Q: The target is a DUF4440 domain-containing protein from Bacilli.

Target sequence: MKPENRESGQFIEVLHPDFKEFGMSGKVYDRSDFECIELHVAEYEISDFQVEHLAEDCRLCTYTLIDHTRHIKTNRTSIWKMHEGDWKLLFHQGTVKQDPY

Starting antibody Fv: VH: QVQLVESGGGVVRPGRSLRLSCAASGFTLRYHEMNWVRQAPGKGLEWVAYINNDGSNKYYRDSVKGRFTISRDDSKNTLYLQMNSLRTEDTAVYYCARESEVELLPGLYYGVMDVWGLGTTVTVSS VL: DIVMTQSPLSLSVTPGEPASISCRSSQSVKSEFGFGLLDWYLQKPGHSPQLLIYLVSNRYSGVPDRFSGSGSGTEYTLKISRVEAEDVGVYYCMQGLQIPPTFGQGTKLEIK

Modelled complex:
Amino acid sequence: MKPENRESGQFIEVLHPDFKEFGMSGKVYDRSDFECIELHVAEYEISDFQVEHLAEDCRLCTYTLIDHTRHIKTNRTSIWKMHEGDWKLLFHQGTVKQDPY
Amino acid sequence: QVQLVESGGGVVRPGRSLRLSCAASGFTLRYHEMNWVRQAPGKGLEWVAYINNDGSNKYYRDSVKGRFTISRDDSKNTLYLQMNSLRTEDTAVYYCARESEVELLPGLYYGVMDVWGLGTTVTVSS
Amino acid sequence: DIVMTQSPLSLSVTPGEPASISCRSSQSVKSEFGFGLLDWYLQKPGHSPQLLIYLVSNRYSGVPDRFSGSGSGTEYTLKISRVEAEDVGVYYCMQGLQIPPTFGQGTKLEIK
């Protein structure tokens, strides 16, 4: 890993080599889709965060995300796996919640 | 426009109490985690307290734990800091600061203090 | 507590010249996921602090591109490529890795 290349590849370092995301629309993303990400500050609210220990090297995270700008609630699932001594994001999926009455 | 305005500061003797208010306008306070940060005269910034969106998690710096209570009333769009048993070393300008989120990657978030209030001055002297 | 140490504590710069401010932490401020949880604030004279740079190198909305941040582990740097009069004030680094979040002592930037 070359520390001098942080800006160009920094976000890829957190992603597992086999990373996959199912987006809310059903679109599938892989590691290459995250090579050039511009960060920004937003009004997100995270609730009901839970971590399950599936194995010593594997964690399942579930939570609800509310995007207060777009007014969308989603249930989120992430799987984190130890890879070469670091926790890497292996999988992420977001599912739109129906509006509760 | 997004704004935070603190009030409730003043000059008090050691051992007394004050309650600071932080009124939010231009945004919905409930969407944000909130902090209090203070600055003693001629000194740097010092974090004081934190409260999450629904008030279920609160954290304090050790020197104020047990004496200060952070709270929020989202129906009034207002954050509070109740300061009891005040000491001379609590003398400072007190700022409230809102947190907003950065999504680093799917499922990975970091809160930043993106908007700060104007500050209110607390002076504790005998 | 993680101690943040800034240098220099005071800096006097000719307008149009570069400035560089260092921030050193007593231990790594990288998260378990490899992100440096290091932010920079500017407090202009008579004003409250304002967010300048977050997560080492990301400029907050409205911050001019003459400001840049870099660093890793325990050593971080804020650079201003060409100092302007409105840049005067006190610059603070802050670590957001551990509670309590902690600030550096501040670096006062003045115009020569």
């Amino acid at each position: 890993m070359k520390p001098e290349n942080r800006e160009s590849g920094q976000f890829i370092e957190v992603l597992h080599p086999d990373f996959k995301e199912f987006g809310m629309s059903g679109k599938v993303y892989d590691r290459s889709d995250f090579e050039c990400i511009e960060l920004h500050v937003a009004e997100y609210e995270i609730s009901d965060f839970q971590v399950e220990h599936l194995a010593e090297d594997c964690r399942l995270c579930t939570y609800t995300l509310i995007d207060h700008t777009r007014h969308i609630k989603t249930n989120r699932t992430s799987i984190w796996k130890m890879h070469e001594g670091d926790w890497k994001l292996l999988f992420h999926q977001g599912t739109v919640k129906q509006d509760p009455y | 426009q997004v704004q935070l305005v603190e009030s409730g500061g003043g000059v008090v003797r050691p051992g007394r109490s004050l309650r600071l208010s932080c009124a939010a306008s231009g945004f919905t306070l409930r969407y944000h985690e909130m902090n209090w940060v203070r600055q003693a005269p001629g000194k740097g910034l010092e974090w004081v307290a934190y409260i999450n969106n629904d008030g279920s998690n609160k954290y304090y710096r050790d020197s104020v734990k047990g004496r200060f209570t952070i709270s929020r009333d989202d129906s009034k769009n207002t954050l509070y800091l109740q300061m009891n048993s005040l000491r001379t070393e609590d003398t400072a300008v007190y700022y409230c600061a809102r947190e907003s989120e950065v999504e680093l990657l799917p499922g990975l978030y970091y809160g930043v203090m993106d908007v700060w209030g104007l500050g209110t001055t607390v002076t504790v002297s005998s | 507590d993680i101690v943040m140490t800034q240098s220099p504590l005071s800096l006097s710069v000719t307008p149009g010249e570069p400035a560089s401010i260092s921030c050193r932490s007593s231990q790594s401020v990288k998260s378990e996921f490899g992100f440096g949880l290091l932010d920079w604030y500017l407090q202009k004279p008579g004003h409250s602090p304002q967010l300048l740079i977050y997560l080492v190198s990301n400029r907050y909305s409205g911050v001019p591109d003459r400001f840049s941040g870099s660093g890793s582990g325990t050593e971080y740097t804020l650079k201003i490529s060409r100092v302007e009069a409105e840049d005067v004030g006190v610059y603070y680094c802050m670590q957001g890795l551990q509670i309590p979040p902690t600030f550096g002592q501040g670096t006062k930037l003045e115009i020569k």

A: Every structure and outcome discussed here is a model's prediction, plausible but not verified by measurement.

Q: With each chain numbered sequentially, the first trial pairs heavy-chain E101F with light-chain S31D. Do they make the binder stick better?

A: Yes, predicted binding improves, and this variant becomes the parent. In CDR-H3, phenylalanine keeps glutamate's backbone hydrogen bond to target A42 and its contact with target Y44, which may suit a nonpolar neighbour. Light-chain position 31 makes no steady target contact either way, and heavy-chain G107 loses its hydrogen bond to target Y63. Neither replacement can be credited alone.

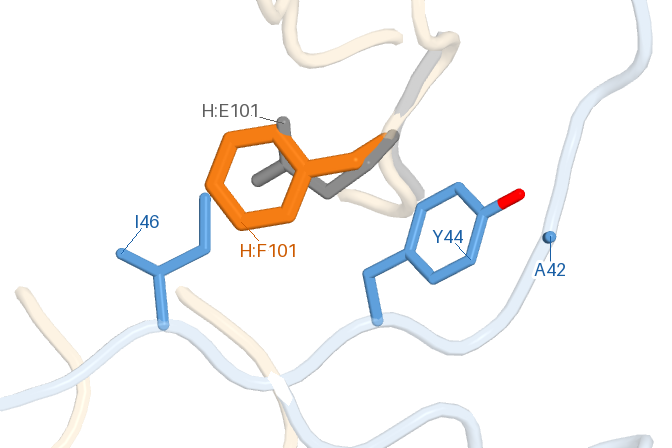
Heavy-chain E101F, with the old side chain gray, the new one orange, and target A42, Y44 and I46 blue. Dashes in these pictures mark polar contacts in a single prediction; some don't hold up in repeat predictions, and the text doesn't count them.

Q: Would the binder bind better or worse after heavy-chain S100G?

A: Far worse, the model predicts. This CDR-H3 serine only grazes target V41 and A42, yet the glycine variant cannot be placed reliably on the target. Glycine may make the loop too flexible.

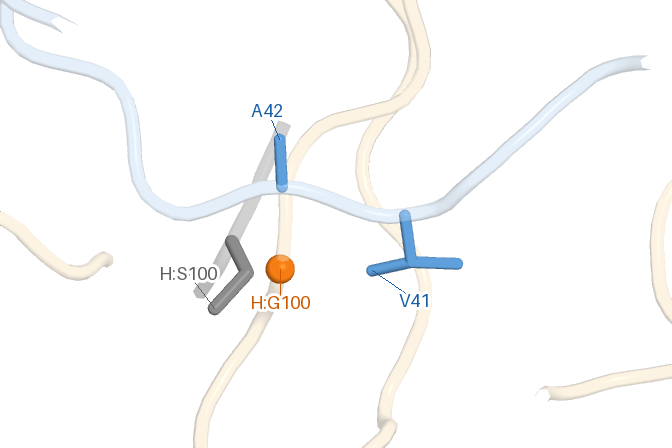
Heavy-chain S100G beside target V41 and A42.

Q: Does the heavy-chain L104F variant outperform the parent?

A: No, it is predicted to underperform badly. The CDR-H3 leucine lightly touches target I37 and L39, and with phenylalanine no dependable binding arrangement emerges. The larger ring may be hard to accommodate in this parent's loop.

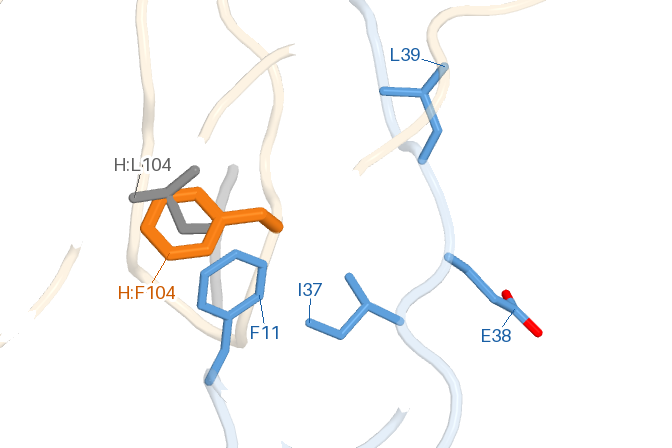
Heavy-chain L104F with target F11, I37, E38 and L39.

Q: Does light-chain Y60G improve binding, or is it a liability?

A: It's a severe predicted liability. The CDR-L2 tyrosine rests against target V41, and without it the binder's placement becomes uncertain. Removing the ring may cost both that contact and support for the surrounding loop.

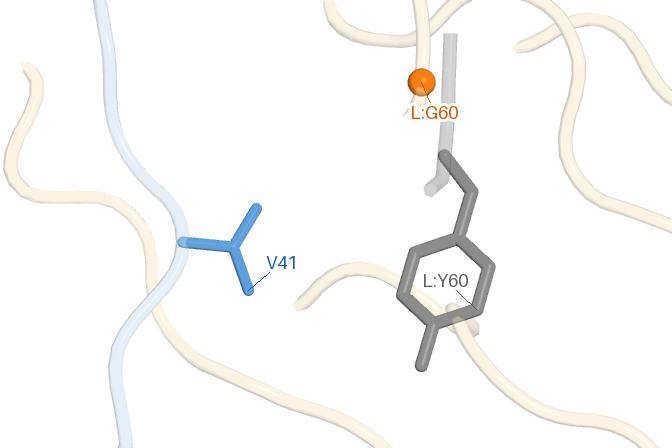
Light-chain Y60G beside target V41.

Q: Following heavy-chain D114L and light-chain V56H, how does the binder compare with the parent?

A: It is expected to bind far worse. The CDR-H3 aspartate just brushes target V41, while the CDR-L2 valine has no steady target contact. The variant yields no trustworthy complex, and these sparse contacts reveal neither the cause nor which replacement is responsible.

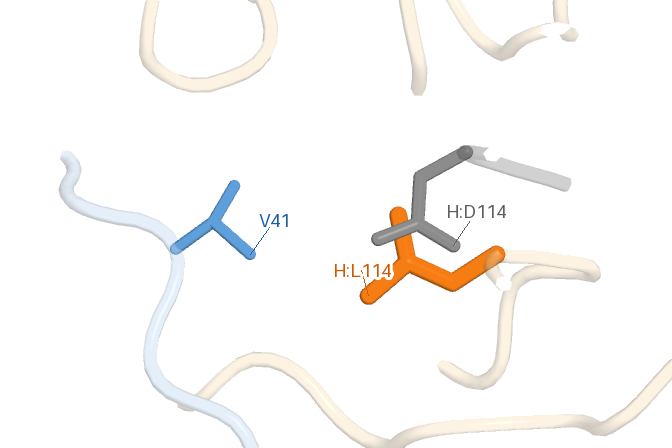
Heavy-chain D114L beside target V41.

Q: Does heavy-chain P106G make the binder stick better?

A: No, predicted binding becomes much worse. This CDR-H3 proline nestles against target E21, F34 and H92, whereas the glycine variant has no clear placement. Proline probably supplies both a packing surface and backbone rigidity, which glycine lacks.

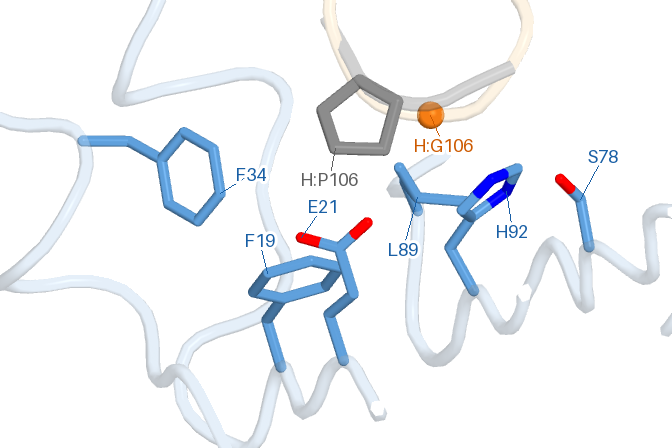
Heavy-chain P106G laid onto the parent's pose, with target residues including E21, F34 and H92.

Q: Would binding be better or worse after heavy-chain Y31T?

A: Worse, according to the model. Threonine preserves this CDR-H1 position's contact with target H68, and heavy-chain L104 gains packing against target L39. However, heavy-chain H32 loses its hydrogen bond to target E43, and light-chain F33 leaves target W87. The aromatic ring may help seat the wider interface.

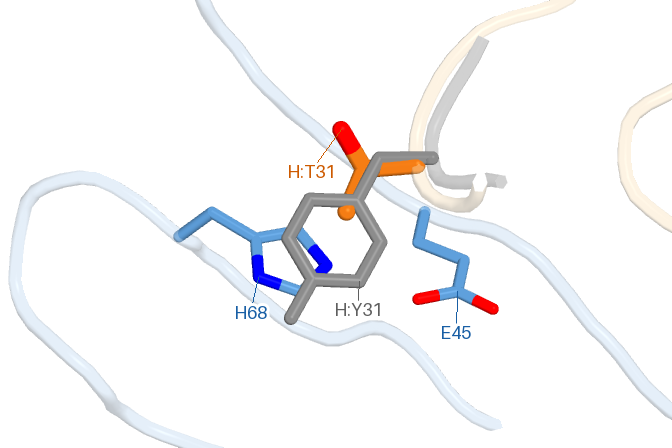
Heavy-chain Y31T with target E45 and H68.

Q: Does the light-chain Y54R variant outperform the parent?

A: No, its predicted binding falls far short. The framework tyrosine hydrogen-bonds to the backbone of target L39 and lies against target V41. With arginine the complex is uncertain, perhaps because a flexible, charged side chain suits this nonpolar patch poorly.

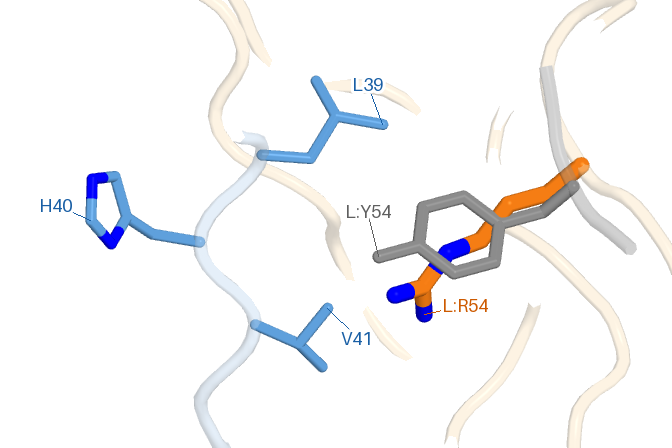
Light-chain Y54R with target L39, H40 and V41.

Q: Is heavy-chain F101H an improvement or a liability?

A: It's a major liability in the prediction. Phenylalanine contacts target Y44 and shares a backbone hydrogen bond with target A42, but histidine leaves the binding mode unresolved. A ring alone seems insufficient, and histidine's is smaller and more polar.

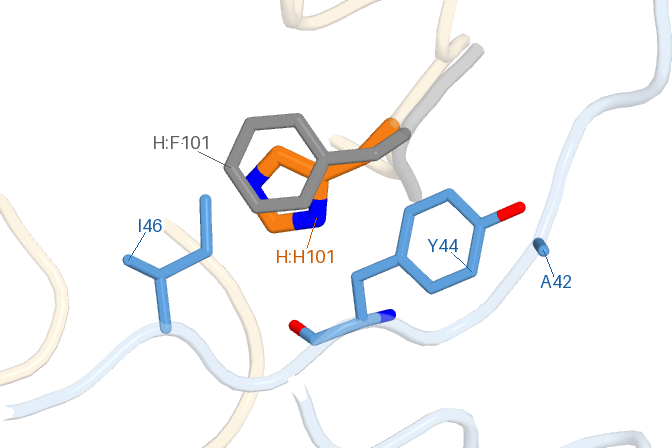
Heavy-chain F101H with target A42, Y44 and I46.

Q: Following heavy-chain L104F and Y109F together, how does binding compare with the parent's?

A: It is predicted to be worse. Heavy-chain F104 packs against target F11 and L39, where leucine made only glancing contacts. Heavy-chain F109, also in CDR-H3, keeps target Y44, I46 and L65 but loses tyrosine's packing and hydrogen bond with target Y63.

The binder shifts, bringing heavy-chain L108 onto target W80 and taking light-chain F33 off target W87. The setback is milder than with L104F alone, suggesting that the rest of the loop affects how that ring fits.

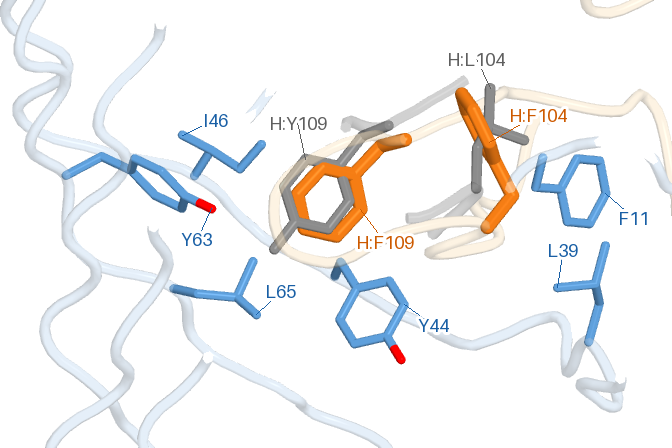
Heavy-chain Y109F and L104F with target F11, L39, Y44, I46, Y63 and L65.

Q: Does heavy-chain Y31N make the binder stick better?

A: No, it weakens predicted binding. Asparagine keeps the contact with target H68 and adds a hydrogen bond to it, but the binder moves and heavy-chain R98 loses a salt bridge to target E43. As with threonine, a small polar residue seems a poor substitute for the ring.

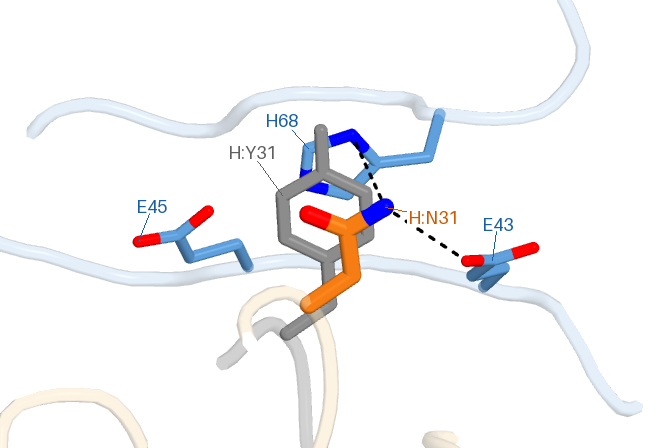
Heavy-chain Y31N with target E43, E45 and H68.

Q: Would the binder bind better or worse after heavy-chain F101L?

A: Neither; binding is expected to be similar, so phenylalanine stays. Leucine retains the backbone bond to target A42 and the packing against target Y44, and also reaches target I46. In the shifted complex, heavy-chain L104 meets target L39 and light-chain F35 meets target V14. Given the histidine result, hydrophobicity probably matters more here than aromaticity.

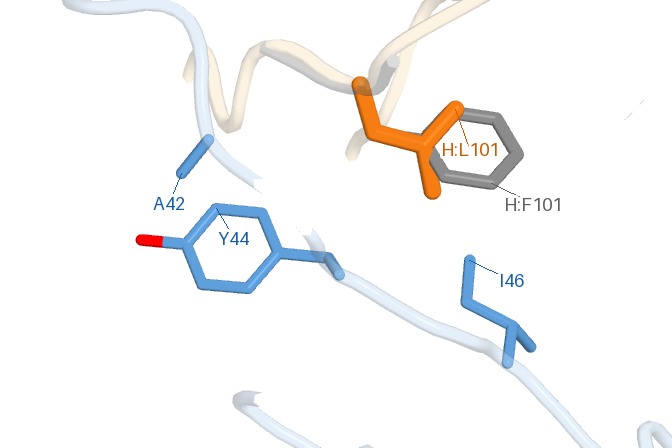
Heavy-chain F101L with target A42, Y44 and I46.

Q: Does the heavy-chain E99I variant outperform the parent?

A: Yes, it is predicted to outperform, and it becomes the parent. Neither residue at this CDR-H3 position steadily touches the target, but the binder repositions and heavy-chain G107 regains its backbone hydrogen bond to target Y63. Exchanging a charge for a branched hydrophobic side chain may help indirectly by reshaping the loop.

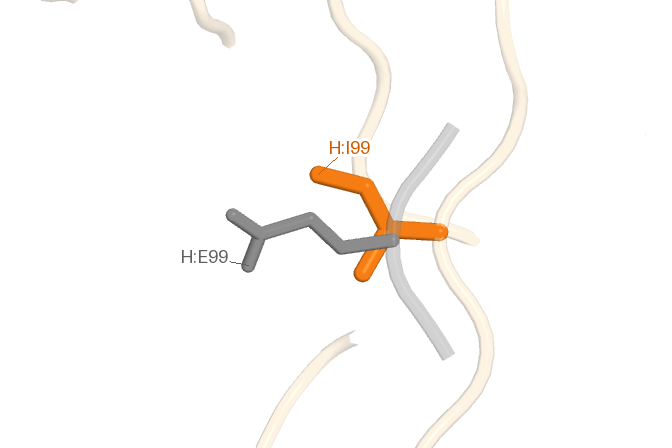
Heavy-chain E99I, with no target residue near enough to draw.

Q: Does heavy-chain Y109F alone improve binding, or is it a liability?

A: Neither; it's neutral in the model, and tyrosine stays. The ring still meets target Y44, I46, Y63 and L65, though the hydrogen bond to Y63 disappears. As the binder shifts, heavy-chain E103 gains a salt bridge to target R76. The hydroxyl appears dispensable here, or its loss is offset.

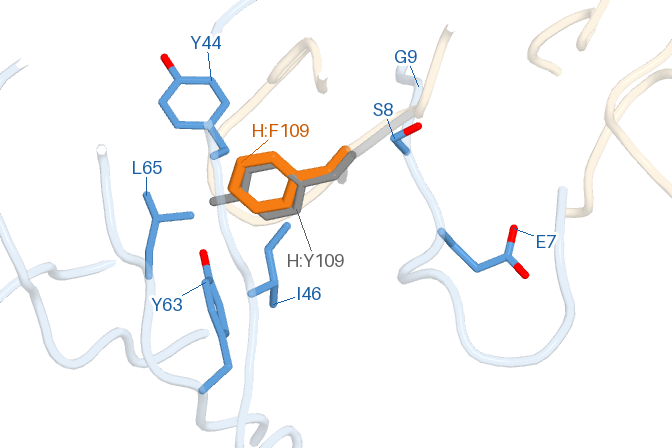
Heavy-chain Y109F with target residues including Y44, I46, Y63 and L65.

Q: Following heavy-chain L104F on the current parent, how does binding compare?

A: It is predicted to be better, and the replacement is carried forward. Leucine rested against target L39, while phenylalanine only skims target F11 and L39. The binder shifts, so that light-chain E32 forms a salt bridge with target R59 and light-chain F33 contacts target R59 and C61. Meanwhile, heavy-chain F101 loses its backbone bond to target A42, and heavy-chain V102 and P106 leave target L39 and H92, respectively.

The benefit may come from this rearrangement. The parent in which L104F alone fared so poorly differs only in lacking heavy-chain E99I, so the effect appears to depend on that replacement.

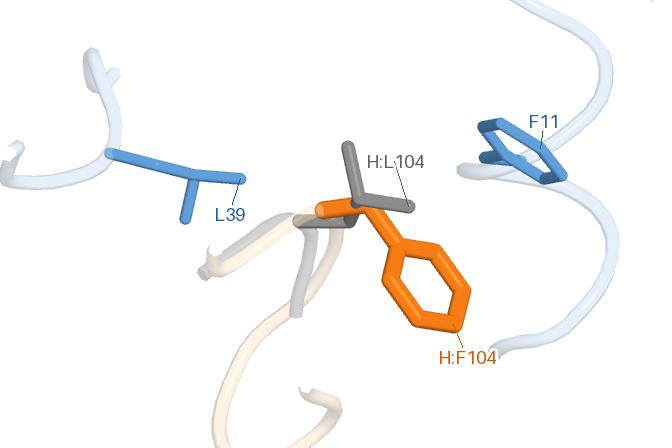
Heavy-chain L104F with target F11 and L39.

Q: Does light-chain Y60K make the binder stick better?

A: No, modelled binding worsens. Tyrosine has no steady target contact in this parent, nor does lysine, yet the binder moves. Heavy-chain F101 recovers its bond to target A42, and heavy-chain V102 gains target L39 and H40. Against that, F101 leaves target I46, heavy-chain G107 loses its bond to target Y63, and light-chain E32 loses its bridge to target R59. Together with the glycine result, this suggests a structural role for the tyrosine.

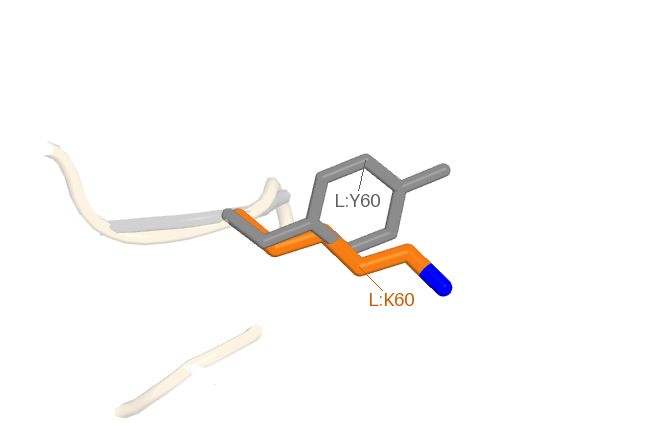
Light-chain Y60K, with the old binder laid onto the new pose and no target residue near enough to draw.

Q: Would binding be better or worse after heavy-chain Y31F?

A: Neither; the prediction is similar, and the parent is kept. Both rings lie against target E43 and H68, and heavy-chain L108 gains contact with target L89. Alongside threonine and asparagine, this suggests the ring matters more than its hydroxyl.

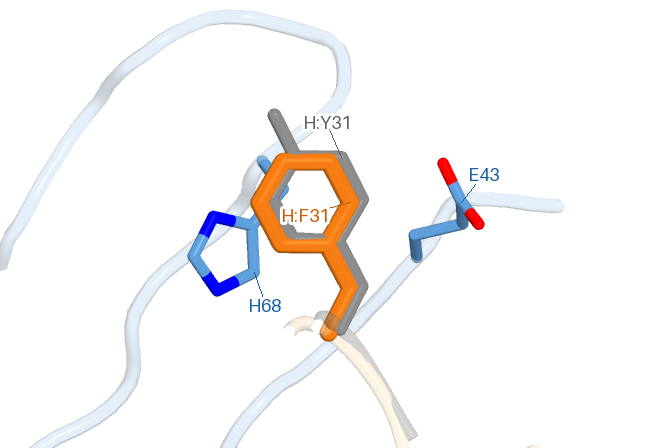
Heavy-chain Y31F with target E43 and H68.

Q: Does the heavy-chain S100N variant outperform the parent?

A: No, it is predicted to underperform. Serine has no steady target contact in this parent, while asparagine adds a hydrogen bond to the backbone of target A42, so the contacts don't explain the decline. Since glycine also fares poorly, serine may suit the loop's shape.

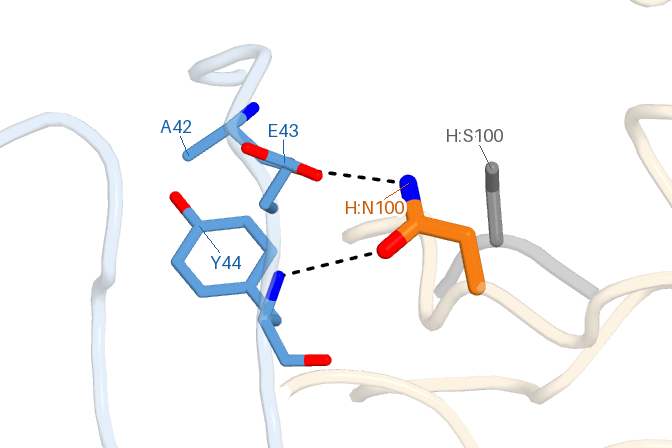
Heavy-chain S100N with target A42, E43 and Y44.

Q: Which design comes out best overall?

A: The one carrying heavy-chain E99I, E101F and L104F with light-chain S31D. It is predicted to bind far better than the start, and its interface is modelled with confidence.

Final sequence: VH: QVQLVESGGGVVRPGRSLRLSCAASGFTLRYHEMNWVRQAPGKGLEWVAYINNDGSNKYYRDSVKGRFTISRDDSKNTLYLQMNSLRTEDTAVYYCARISFVEFLPGLYYGVMDVWGLGTTVTVSS VL: DIVMTQSPLSLSVTPGEPASISCRSSQSVKDEFGFGLLDWYLQKPGHSPQLLIYLVSNRYSGVPDRFSGSGSGTEYTLKISRVEAEDVGVYYCMQGLQIPPTFGQGTKLEIK

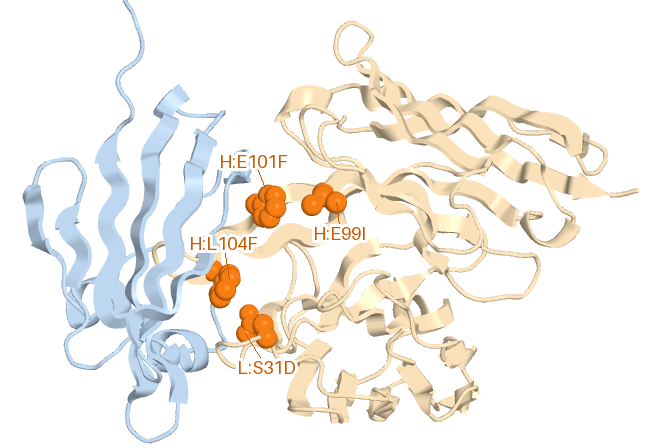
The final complex, with the target pale blue, the binder pale orange, and side chains that differ from the start as orange spheres.

Q: What does this target want from a binder?

A: The predictions favor a largely hydrophobic CDR-H3. Heavy-chain position 101 takes phenylalanine or leucine against target Y44 and I46, and position 109 takes tyrosine or phenylalanine against those residues plus target Y63 and L65. Heavy-chain L105 covers target F11 and V14, heavy-chain P106 meets target F34, and heavy-chain L108 meets target W80. Within that loop, serine is favored at 100, isoleucine at 99, and phenylalanine at 104 only alongside that isoleucine.

Around this core, the predictions favor an aromatic ring at heavy-chain 31 against target E43 and H68, while light-chain F33 and F35 cover the patch around target W80. Salt bridges join heavy-chain R30 to target E45, light-chain E32 to target R59, and light-chain R59 to target E7, though no trial replaces these residues.

The predictions disfavor glycine at heavy-chain 100 or 106, asparagine at 100, histidine at 101 and small polar residues at 31. They also favor keeping the tyrosines at light-chain 54 and 60, even though neither steadily contacts the target in the final complex.